Stepwise edits to a minibinder against an HPt domain-containing protein

The target is an HPt domain-containing protein from Bacillota, and the binder is a minibinder of 68 residues.

Target sequence: MTMQECYKAIGGNYEAVLGRLHNEALIPRFTLKFLEDQSYLQLKQALENKNYEDAFRSAHTLKGVCQNLSFDRLYEVSNELTELLRDRTGEKPGIPEAMEKVTEVYEMTIEEIKKGLSH

Starting binder sequence: QDEEEDEEEDEEEYENLRRLFMRIFRRYRRVAEEEPRSGARDDAELRFLRMLLEELLELMEEYRRRRQ

A model of the two together, with the target as the first chain:
């Protein structure tokens, strides 16, 4: 499975990440680094603890990583959650639903990256 | 023949990576030096550029090791 096929499967933009990294050999290296990124877990734990300051920071970090790697689908759902958390109060409606979407896309993204890197 | 062709490709790729590294490094320095006073700079760009520079160095080192 190529990185281009992996990007298609996750709803990412391969041409954009190639343009940002400037070298195809860097792409699998950065997707491997994403498997080690902690912002999703930190976001999940912050929401469970109702720590909305940390939740906003973690969601914003996850969004930024997705933007840099051109994970467009995960970026979109992370951005939606980030905006709901921007005031750091947790009072905006829709946070649990937005987090459910982040989780679904994140787990799919991780699974596809592992398949793409298995070669 | 195939070995000689592979060595030329690795040397060319090393040089391409070196030029890319220098371009990214100049960008990194501009971002780091021009923005300290604004206070509004998102550190994510600097972290990304730093990671990119580190991975470029590792990739360049891999091509250098192939020559041994």
């Amino acid at each position: 499975m190529t990185m281009q096929e992996c990007y298609k499967a996750i709803g990412g933009n391969y041409e954009a990440v190639l343009g940002r990294l400037h070298n195809e050999a860097l792409i699998p290296r950065f997707t491997l680094k994403f498997l080690e990124d902690q912002s999703y877990l930190q976001l999940k734990q912050a929401l469970e603890n109702k720590n909305y300051e940390d939740a906003f920071r973690s969601a914003h970090t996850l969004k930024g990583v997705c933007q840099n790697l051109s994970f467009d689908r995960l970026y979109e759902v992370s951005n939606e959650l980030t905006e709901l958390l921007r005031d750091r109060t947790g009072e905006k409606p829709g946070i649990p639903e937005a987090m459910e979407k982040v989780t679904e896309v994140y787990e799919m993204t991780i699974e596809e990256i592992k398949k793409g890197l298995s070669h | 023949q195939d070995e000689e062709e592979d060595e030329e490709e690795d040397e060319e790729e090393y040089e391409n990576l070196r030029r890319l590294f220098m371009r990214i490094f100049r960008r990194y320095r501009r971002v780091a030096e021009e923005e300290p006073r604004s206070g509004a700079r998102d550190d994510a760009e600097l972290r990304f550029l730093r990671m990119l520079l580190e991975e470029l160095l590792e990739l360049m080192e891999e091509y250098r090791r192939r020559r041994q």

Everything reported here about structure or binding is a computer prediction; nothing has been measured in an assay.

The first mutant puts methionine in place of Leu52, in the binder's second helix, and it outperforms the starting design in silico. Leu52 rests against the target's Phe30. Met52 keeps that contact and adds one to the target's Leu21, while the binder's Leu59 gains contact with the target's Arg29. A likely reason is that methionine's longer, flexible, nonpolar side chain suits a greasy surface. Met52 is carried forward, and this mutant becomes the incumbent.

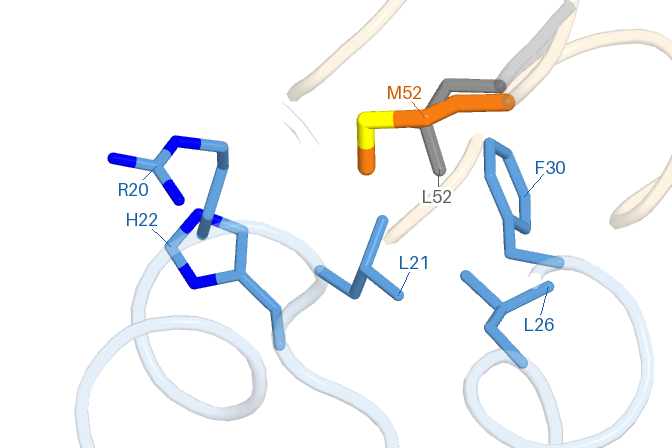
Methionine in place of the binder's Leu52, near the target's Leu21 and Phe30; the old side chain is gray, the new one orange and the target's residues blue. Here and below, any dashes link polar atoms that lie close in one sampled model; the text counts only contacts that most of the models share.

The second mutant carries two edits at the start of helix 2: glycine in place of Ala44 and leucine in place of Glu45. Predicted binding is improved, and both edits are kept in the new incumbent. Neither original residue has a steady contact with the target. Leu45 now lies against the target's Gly64 and Val65, and Gly44 comes lightly up to Thr61. The whole binder also shifts: its Leu20 trades the target's His22 for Leu21, its Arg23 hydrogen-bonds to the backbone of the target's Arg20, and its Phe48 leaves the target's Arg20 and Leu21. Replacing a charged side chain with a nonpolar one beside Val65 probably helps, but the edits come together, so their shares cannot be separated.

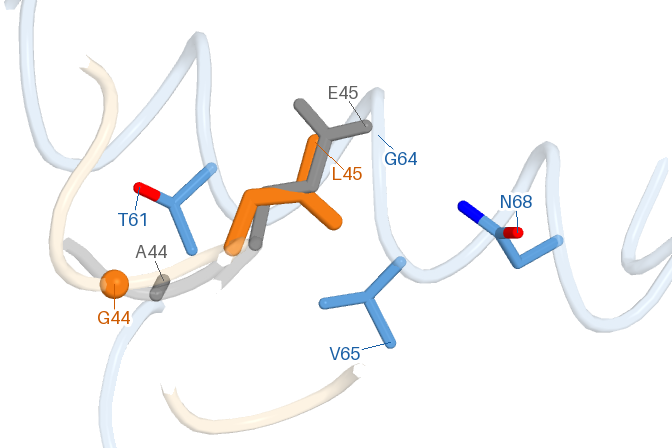
Leucine in place of the binder's Glu45 and glycine in place of Ala44, near the target's Thr61, Gly64 and Val65, with the old binder laid onto the new pose.

Next comes tyrosine in place of Leu59, further along helix 2, and predicted affinity increases. Leu59 sits on the target's Leu26 and Arg29. Tyr59 holds both contacts, reaches the target's Asn23 and Ala25 as well, and forms a hydrogen bond with Asn23. The binder's Leu17 loses its own contact with Asn23. Tyrosine plausibly suits this mixed patch because it offers both an aromatic ring and a polar hydroxyl. Tyr59 joins the incumbent.

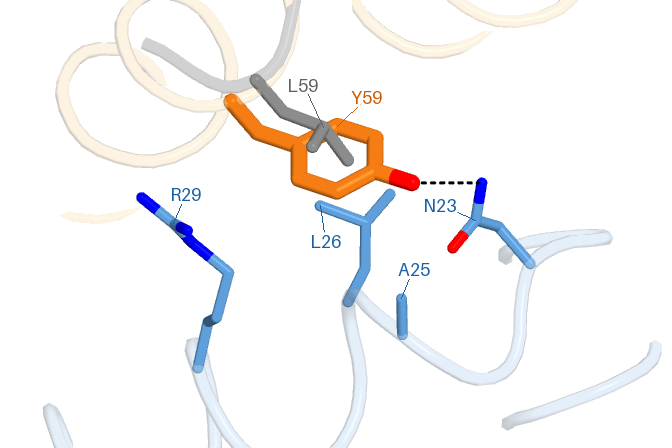
Tyrosine in place of the binder's Leu59, near the target's Asn23, Ala25, Leu26 and Arg29.

With leucine in place of Met52, the first edit is reversed in this new setting, and predicted binding is essentially unchanged. The incumbent keeps Met52. Leu52 still covers the target's Phe30 and also meets Lys33, and the binder's Leu56 gains contact with Phe30. Both side chains are nonpolar and similar in size, which may be why either serves here. The advantage methionine shows in the starting design does not reappear.

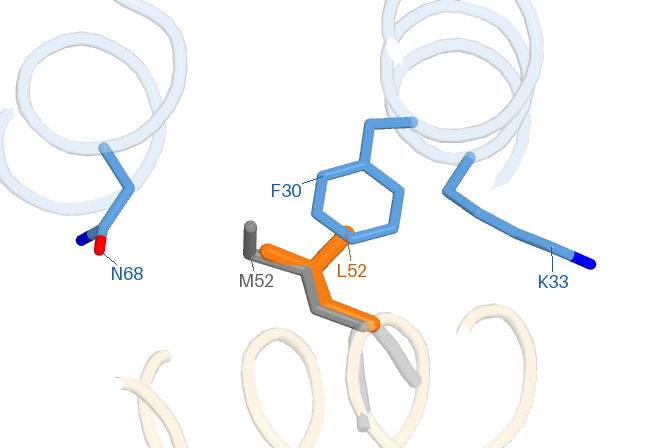
Leucine in place of the binder's Met52, near the target's Phe30 and Lys33.

Arginine in place of Phe48, in the middle of helix 2, is predicted to destabilize the complex severely, so Phe48 stays. In the incumbent, Phe48 lies against the target's Lys33, Val65 and Leu69. Arg48 has no reliably predicted position. The probable cause is its positive charge, which suits neither the nonpolar Val65 and Leu69 nor the like-charged Lys33.

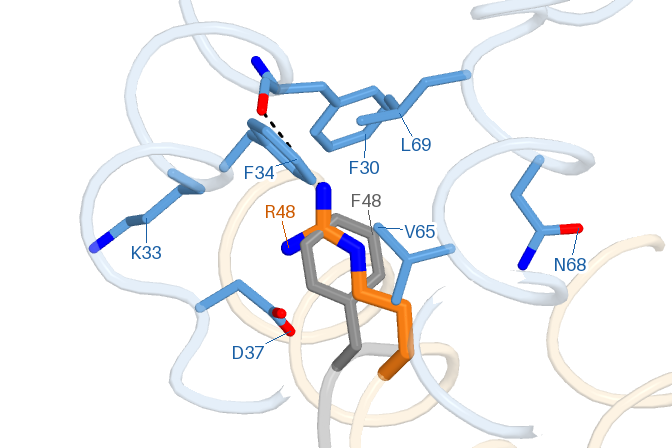
Arginine in place of the binder's Phe48, near the target's Lys33, Val65 and Leu69.

Another double mutant has alanine in place of Asp10, in helix 1, and proline in place of Asp42, in the loop before helix 2. It underperforms the incumbent by a wide margin in silico, and neither edit is kept. Residue 10 has no steady contact with the target before or after. Asp42, by contrast, touches the target's His60 and Thr61 and hydrogen-bonds to both, whereas Pro42 only grazes Arg57. Proline's side chain cannot hydrogen-bond, which may account for much of the loss, although neither edit is tested alone.

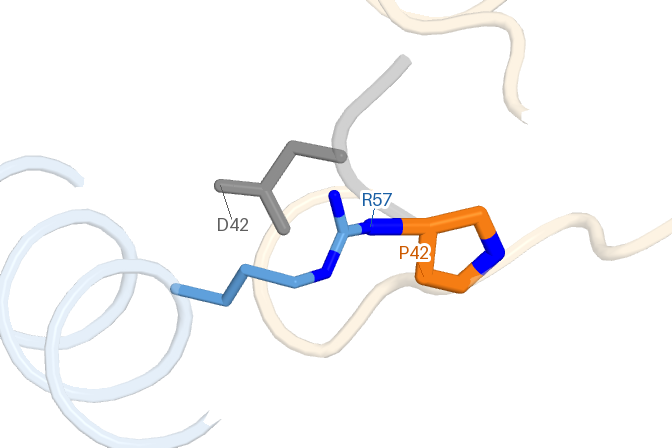
Proline in place of the binder's Asp42, near the target's Arg57, with the old binder laid onto the new pose.

Alanine in place of Ser38, in the loop, is then paired with alanine in place of Leu57, in helix 2. Predicted affinity decreases sharply, and the incumbent stands. Neither position has a steady contact with the target in either version. The one recorded change is that the binder's Asp42 no longer rests against the target's His60, which hardly explains so large a drop. The contacts leave this result open, and the two edits cannot be told apart.

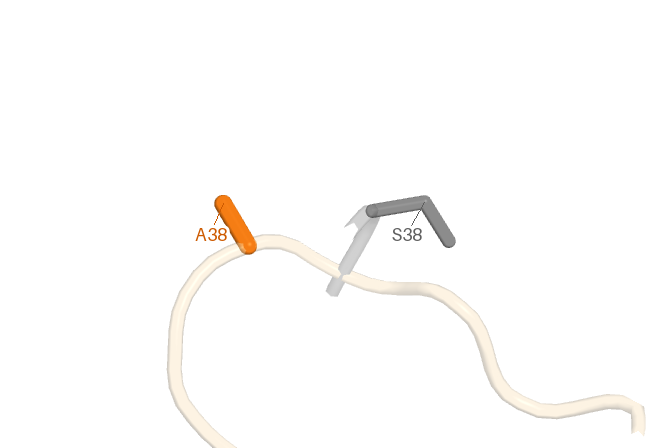
Alanine in place of the binder's Ser38, with the old binder laid onto the new pose; no target residue is close enough to be drawn.

Tyrosine in place of Leu56, on helix 2, is predicted to impair binding badly, and Leu56 is retained. Leu56 sits snugly on the target's Leu26. Tyr56 makes only glancing contact with Leu26 and Phe30, and the binder's Asp42 loses its contact with the target's His60. The larger, more polar side chain probably fits poorly where a compact leucine fits well. The same residue type is favored at position 59, so the site matters as much as the side chain.

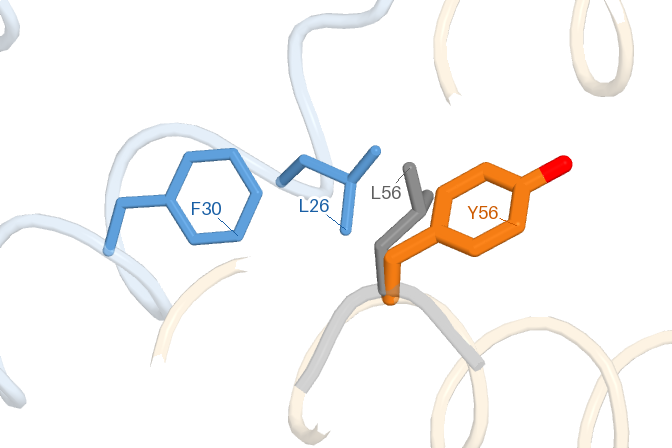
Tyrosine in place of the binder's Leu56, near the target's Leu26 and Phe30.

On helix 1, phenylalanine in place of Glu13 gives a mutant whose predicted binding is reduced, and the edit is dropped. Glu13 hydrogen-bonds to the target's Asn23. Phe13 merely brushes that residue, and its side chain cannot form such a bond, which is the likely cost. The binder's Met51 gains contact with the target's Lys33, but this does not make up the difference.

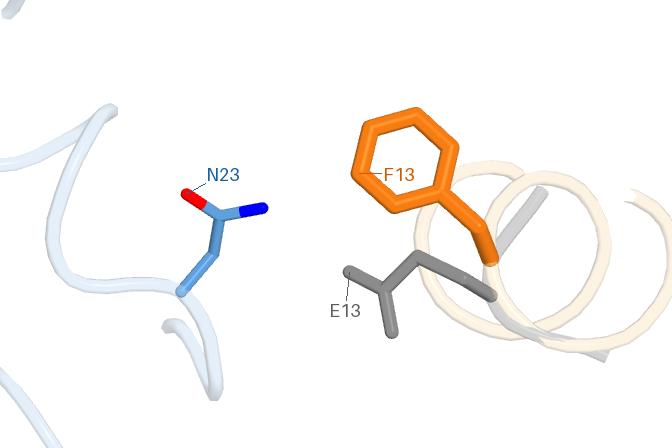
Phenylalanine in place of the binder's Glu13, near the target's Asn23.

Asparagine in place of Asp42 is combined with threonine in place of Met52, and the mutant comes out level with the incumbent, which remains as it is. Asn42 still hydrogen-bonds to the target's Thr61 and to the backbone of His60. Thr52 still touches the target's Phe30. The binder's Arg27 loses its hydrogen bond to the target's Asn68. Asparagine is polar like aspartate but uncharged, so hydrogen bonding may matter more at position 42 than charge does. As a pair, the edits could also mask opposing effects.

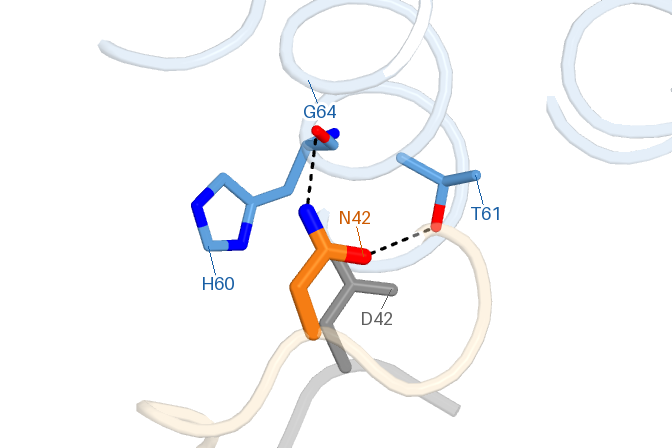
Asparagine in place of the binder's Asp42, near the target's His60, Thr61 and Gly64.

Arginine in place of Glu15, on helix 1, leaves predicted affinity about where it was, and Glu15 is kept. Neither side chain has a steady contact with the target. That probably explains why even a reversal of charge has little effect.

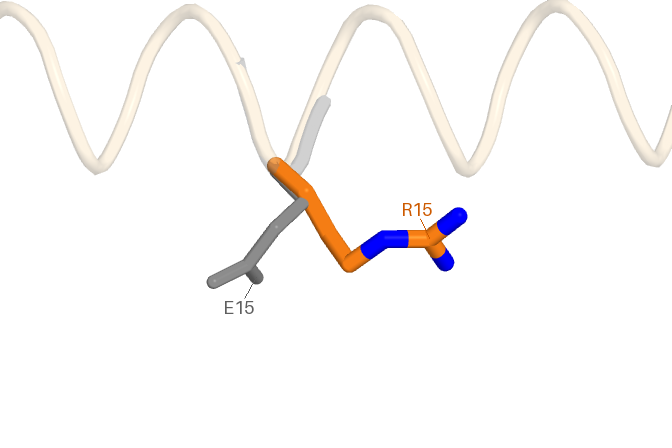
Arginine in place of the binder's Glu15; no target residue is close enough to be drawn.

Glutamine in place of Arg27, also on helix 1, produces no clear change in predicted binding, and the incumbent keeps Arg27. Arg27 touches the target's Asn68, hydrogen-bonds to it, and lies near the like-charged Arg20. Gln27 retains the hydrogen bond but not the wider contact. Losing some contact may be offset by removing a positive charge from the neighborhood of Arg20.

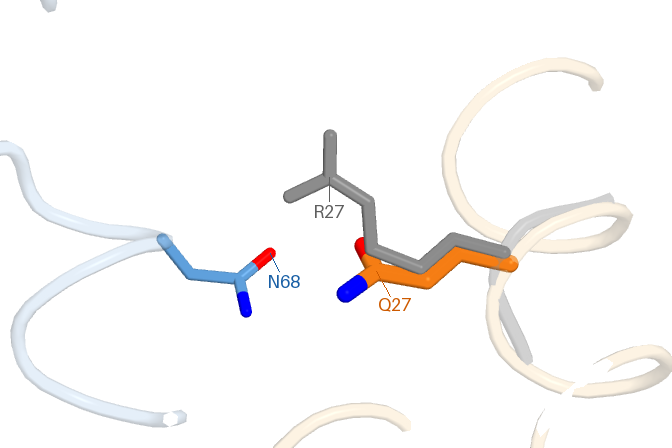
Glutamine in place of the binder's Arg27, near the target's Asn68.

Near the start of helix 1, arginine in place of Asp6 neither stabilizes nor destabilizes the predicted complex appreciably, so Asp6 remains. As at position 15, the residue has no steady contact with the target in either form, and the swap of charge probably goes unnoticed for that reason.

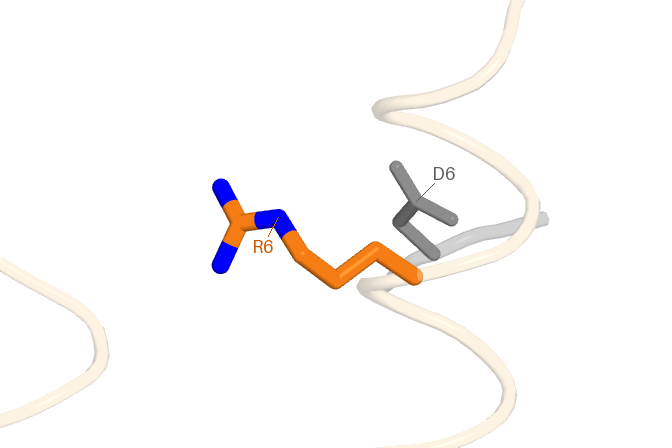
Arginine in place of the binder's Asp6; no target residue is close enough to be drawn.

Isoleucine in place of Met51, in helix 2, also performs on a par with the incumbent in silico and is not adopted. Met51 lightly meets the target's Lys33 and Glu36, while Ile51 settles more firmly on Lys33 alone. One nonpolar side chain replaces another at a lightly used site, so a small effect is unsurprising.

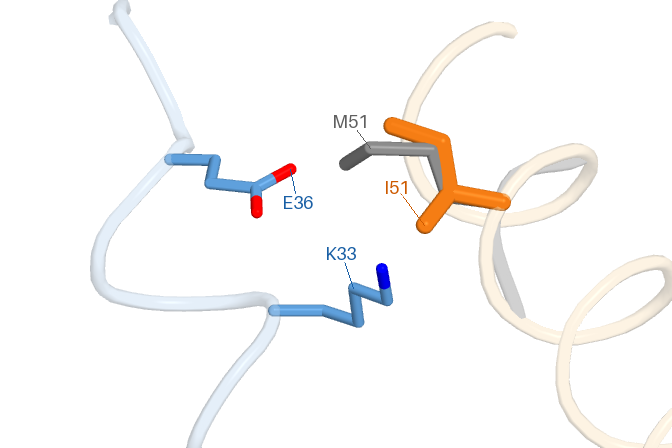
Isoleucine in place of the binder's Met51, near the target's Lys33 and Glu36.

Tyrosine in place of Phe48 is joined by phenylalanine in place of Glu55, one on each side of Met52 in helix 2. The pair is predicted to destabilize the complex strongly, and the incumbent holds. Phe48 contacts the target's Lys33, Val65 and Leu69; Glu55 contacts Arg29, Phe30 and Lys33 and forms salt bridges with Arg29 and Lys33. Neither replacement is placed with confidence. Phenylalanine has no charge with which to answer Arg29 and Lys33, a probable part of the cost, but the edits are not separated.

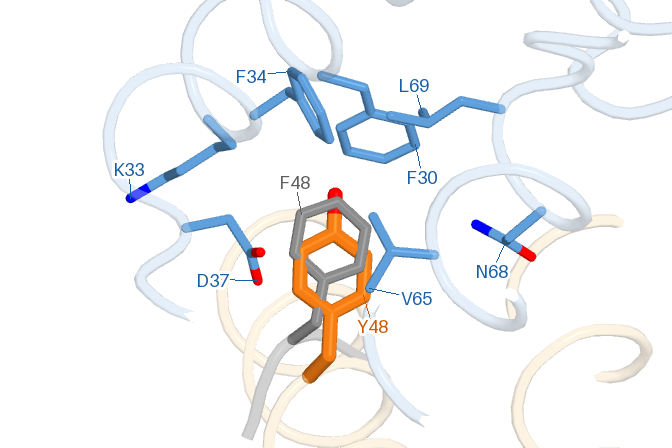
Tyrosine in place of the binder's Phe48, near the target's Lys33, Val65 and Leu69.

Aspartate in place of Glu58, in helix 2, yields predicted binding much like the incumbent's, and Glu58 stays. Either side chain makes only slight contact with the target's Arg29. The edit preserves the negative charge and shortens the side chain, which likely matters little where contact is already slight.

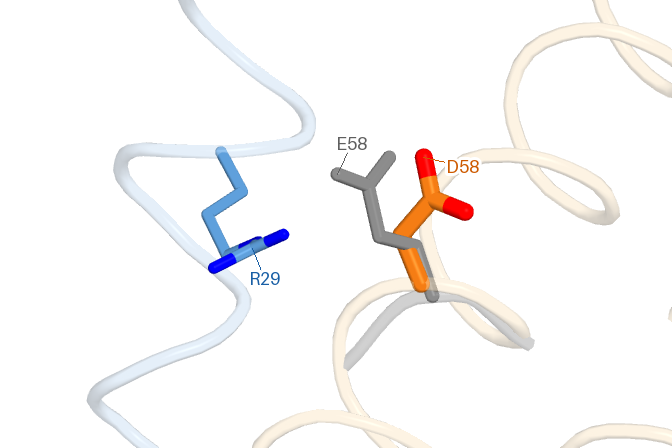
Aspartate in place of the binder's Glu58, near the target's Arg29.

Serine in place of Gly44, at the start of helix 2, greatly reduces predicted affinity, and Gly44 is kept. Ser44 makes fuller contact with the target's Thr61 than glycine does, yet the neighboring Leu45 loses its contact with the target's Val65. Even a small added side chain may crowd this spot and disturb Leu45.

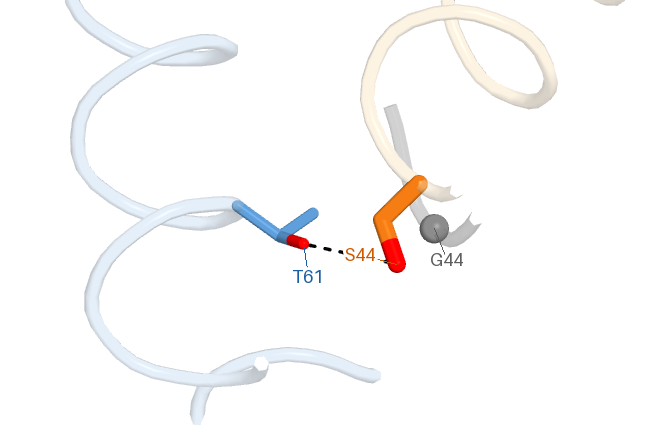
Serine in place of the binder's Gly44, near the target's Thr61.

The overall best design is therefore the incumbent set by the tyrosine edit at position 59. It carries Gly44, Leu45, Met52 and Tyr59, and its predicted binding is far better than that of the starting design.

Final binder sequence: QDEEEDEEEDEEEYENLRRLFMRIFRRYRRVAEEEPRSGARDDGLLRFLRMMLEELLEYMEEYRRRRQ

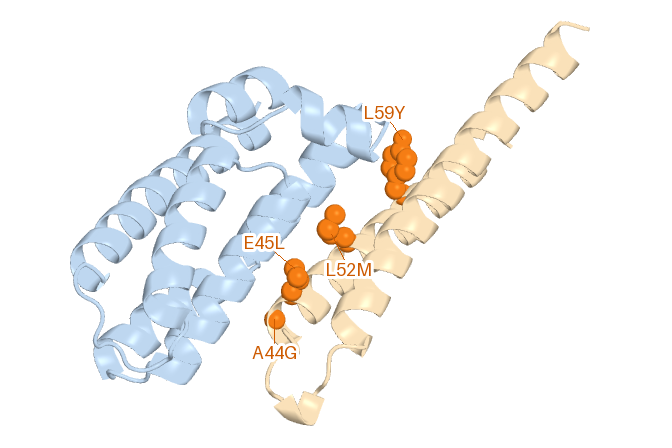
The whole final complex, with the target in pale blue, the binder in pale orange and the side chains that differ from the start as orange spheres.

For this target, the predictions favor a nonpolar strip along the binder's second helix. Position 45 favors leucine against the target's Gly64 and Val65, and position 48 favors phenylalanine against Lys33, Val65 and Leu69; arginine there is strongly disfavored, and tyrosine fares badly in a pair. Position 52 accepts methionine or leucine over Phe30. Position 56 calls for leucine on Leu26, not tyrosine, while position 59 rewards tyrosine, which can both cover Leu26 and hydrogen-bond to Asn23.

Around that strip, polar partners matter. Position 13 favors glutamate, which hydrogen-bonds to Asn23, over phenylalanine. Position 42 appears to need a side chain able to hydrogen-bond with His60 and Thr61: aspartate serves, asparagine seems tolerated, and proline is best avoided, though both alternatives were tried only in pairs. Glutamate at 55 can pair with Arg29 and Lys33, and removing it is risky, though that too rests on a double edit. Position 44 favors glycine over serine. Positions 6 and 15, away from the target, tolerate a change of charge, but distance is no guarantee of safety: the joint loss of Ser38 and Leu57 is costly for reasons the contacts do not show.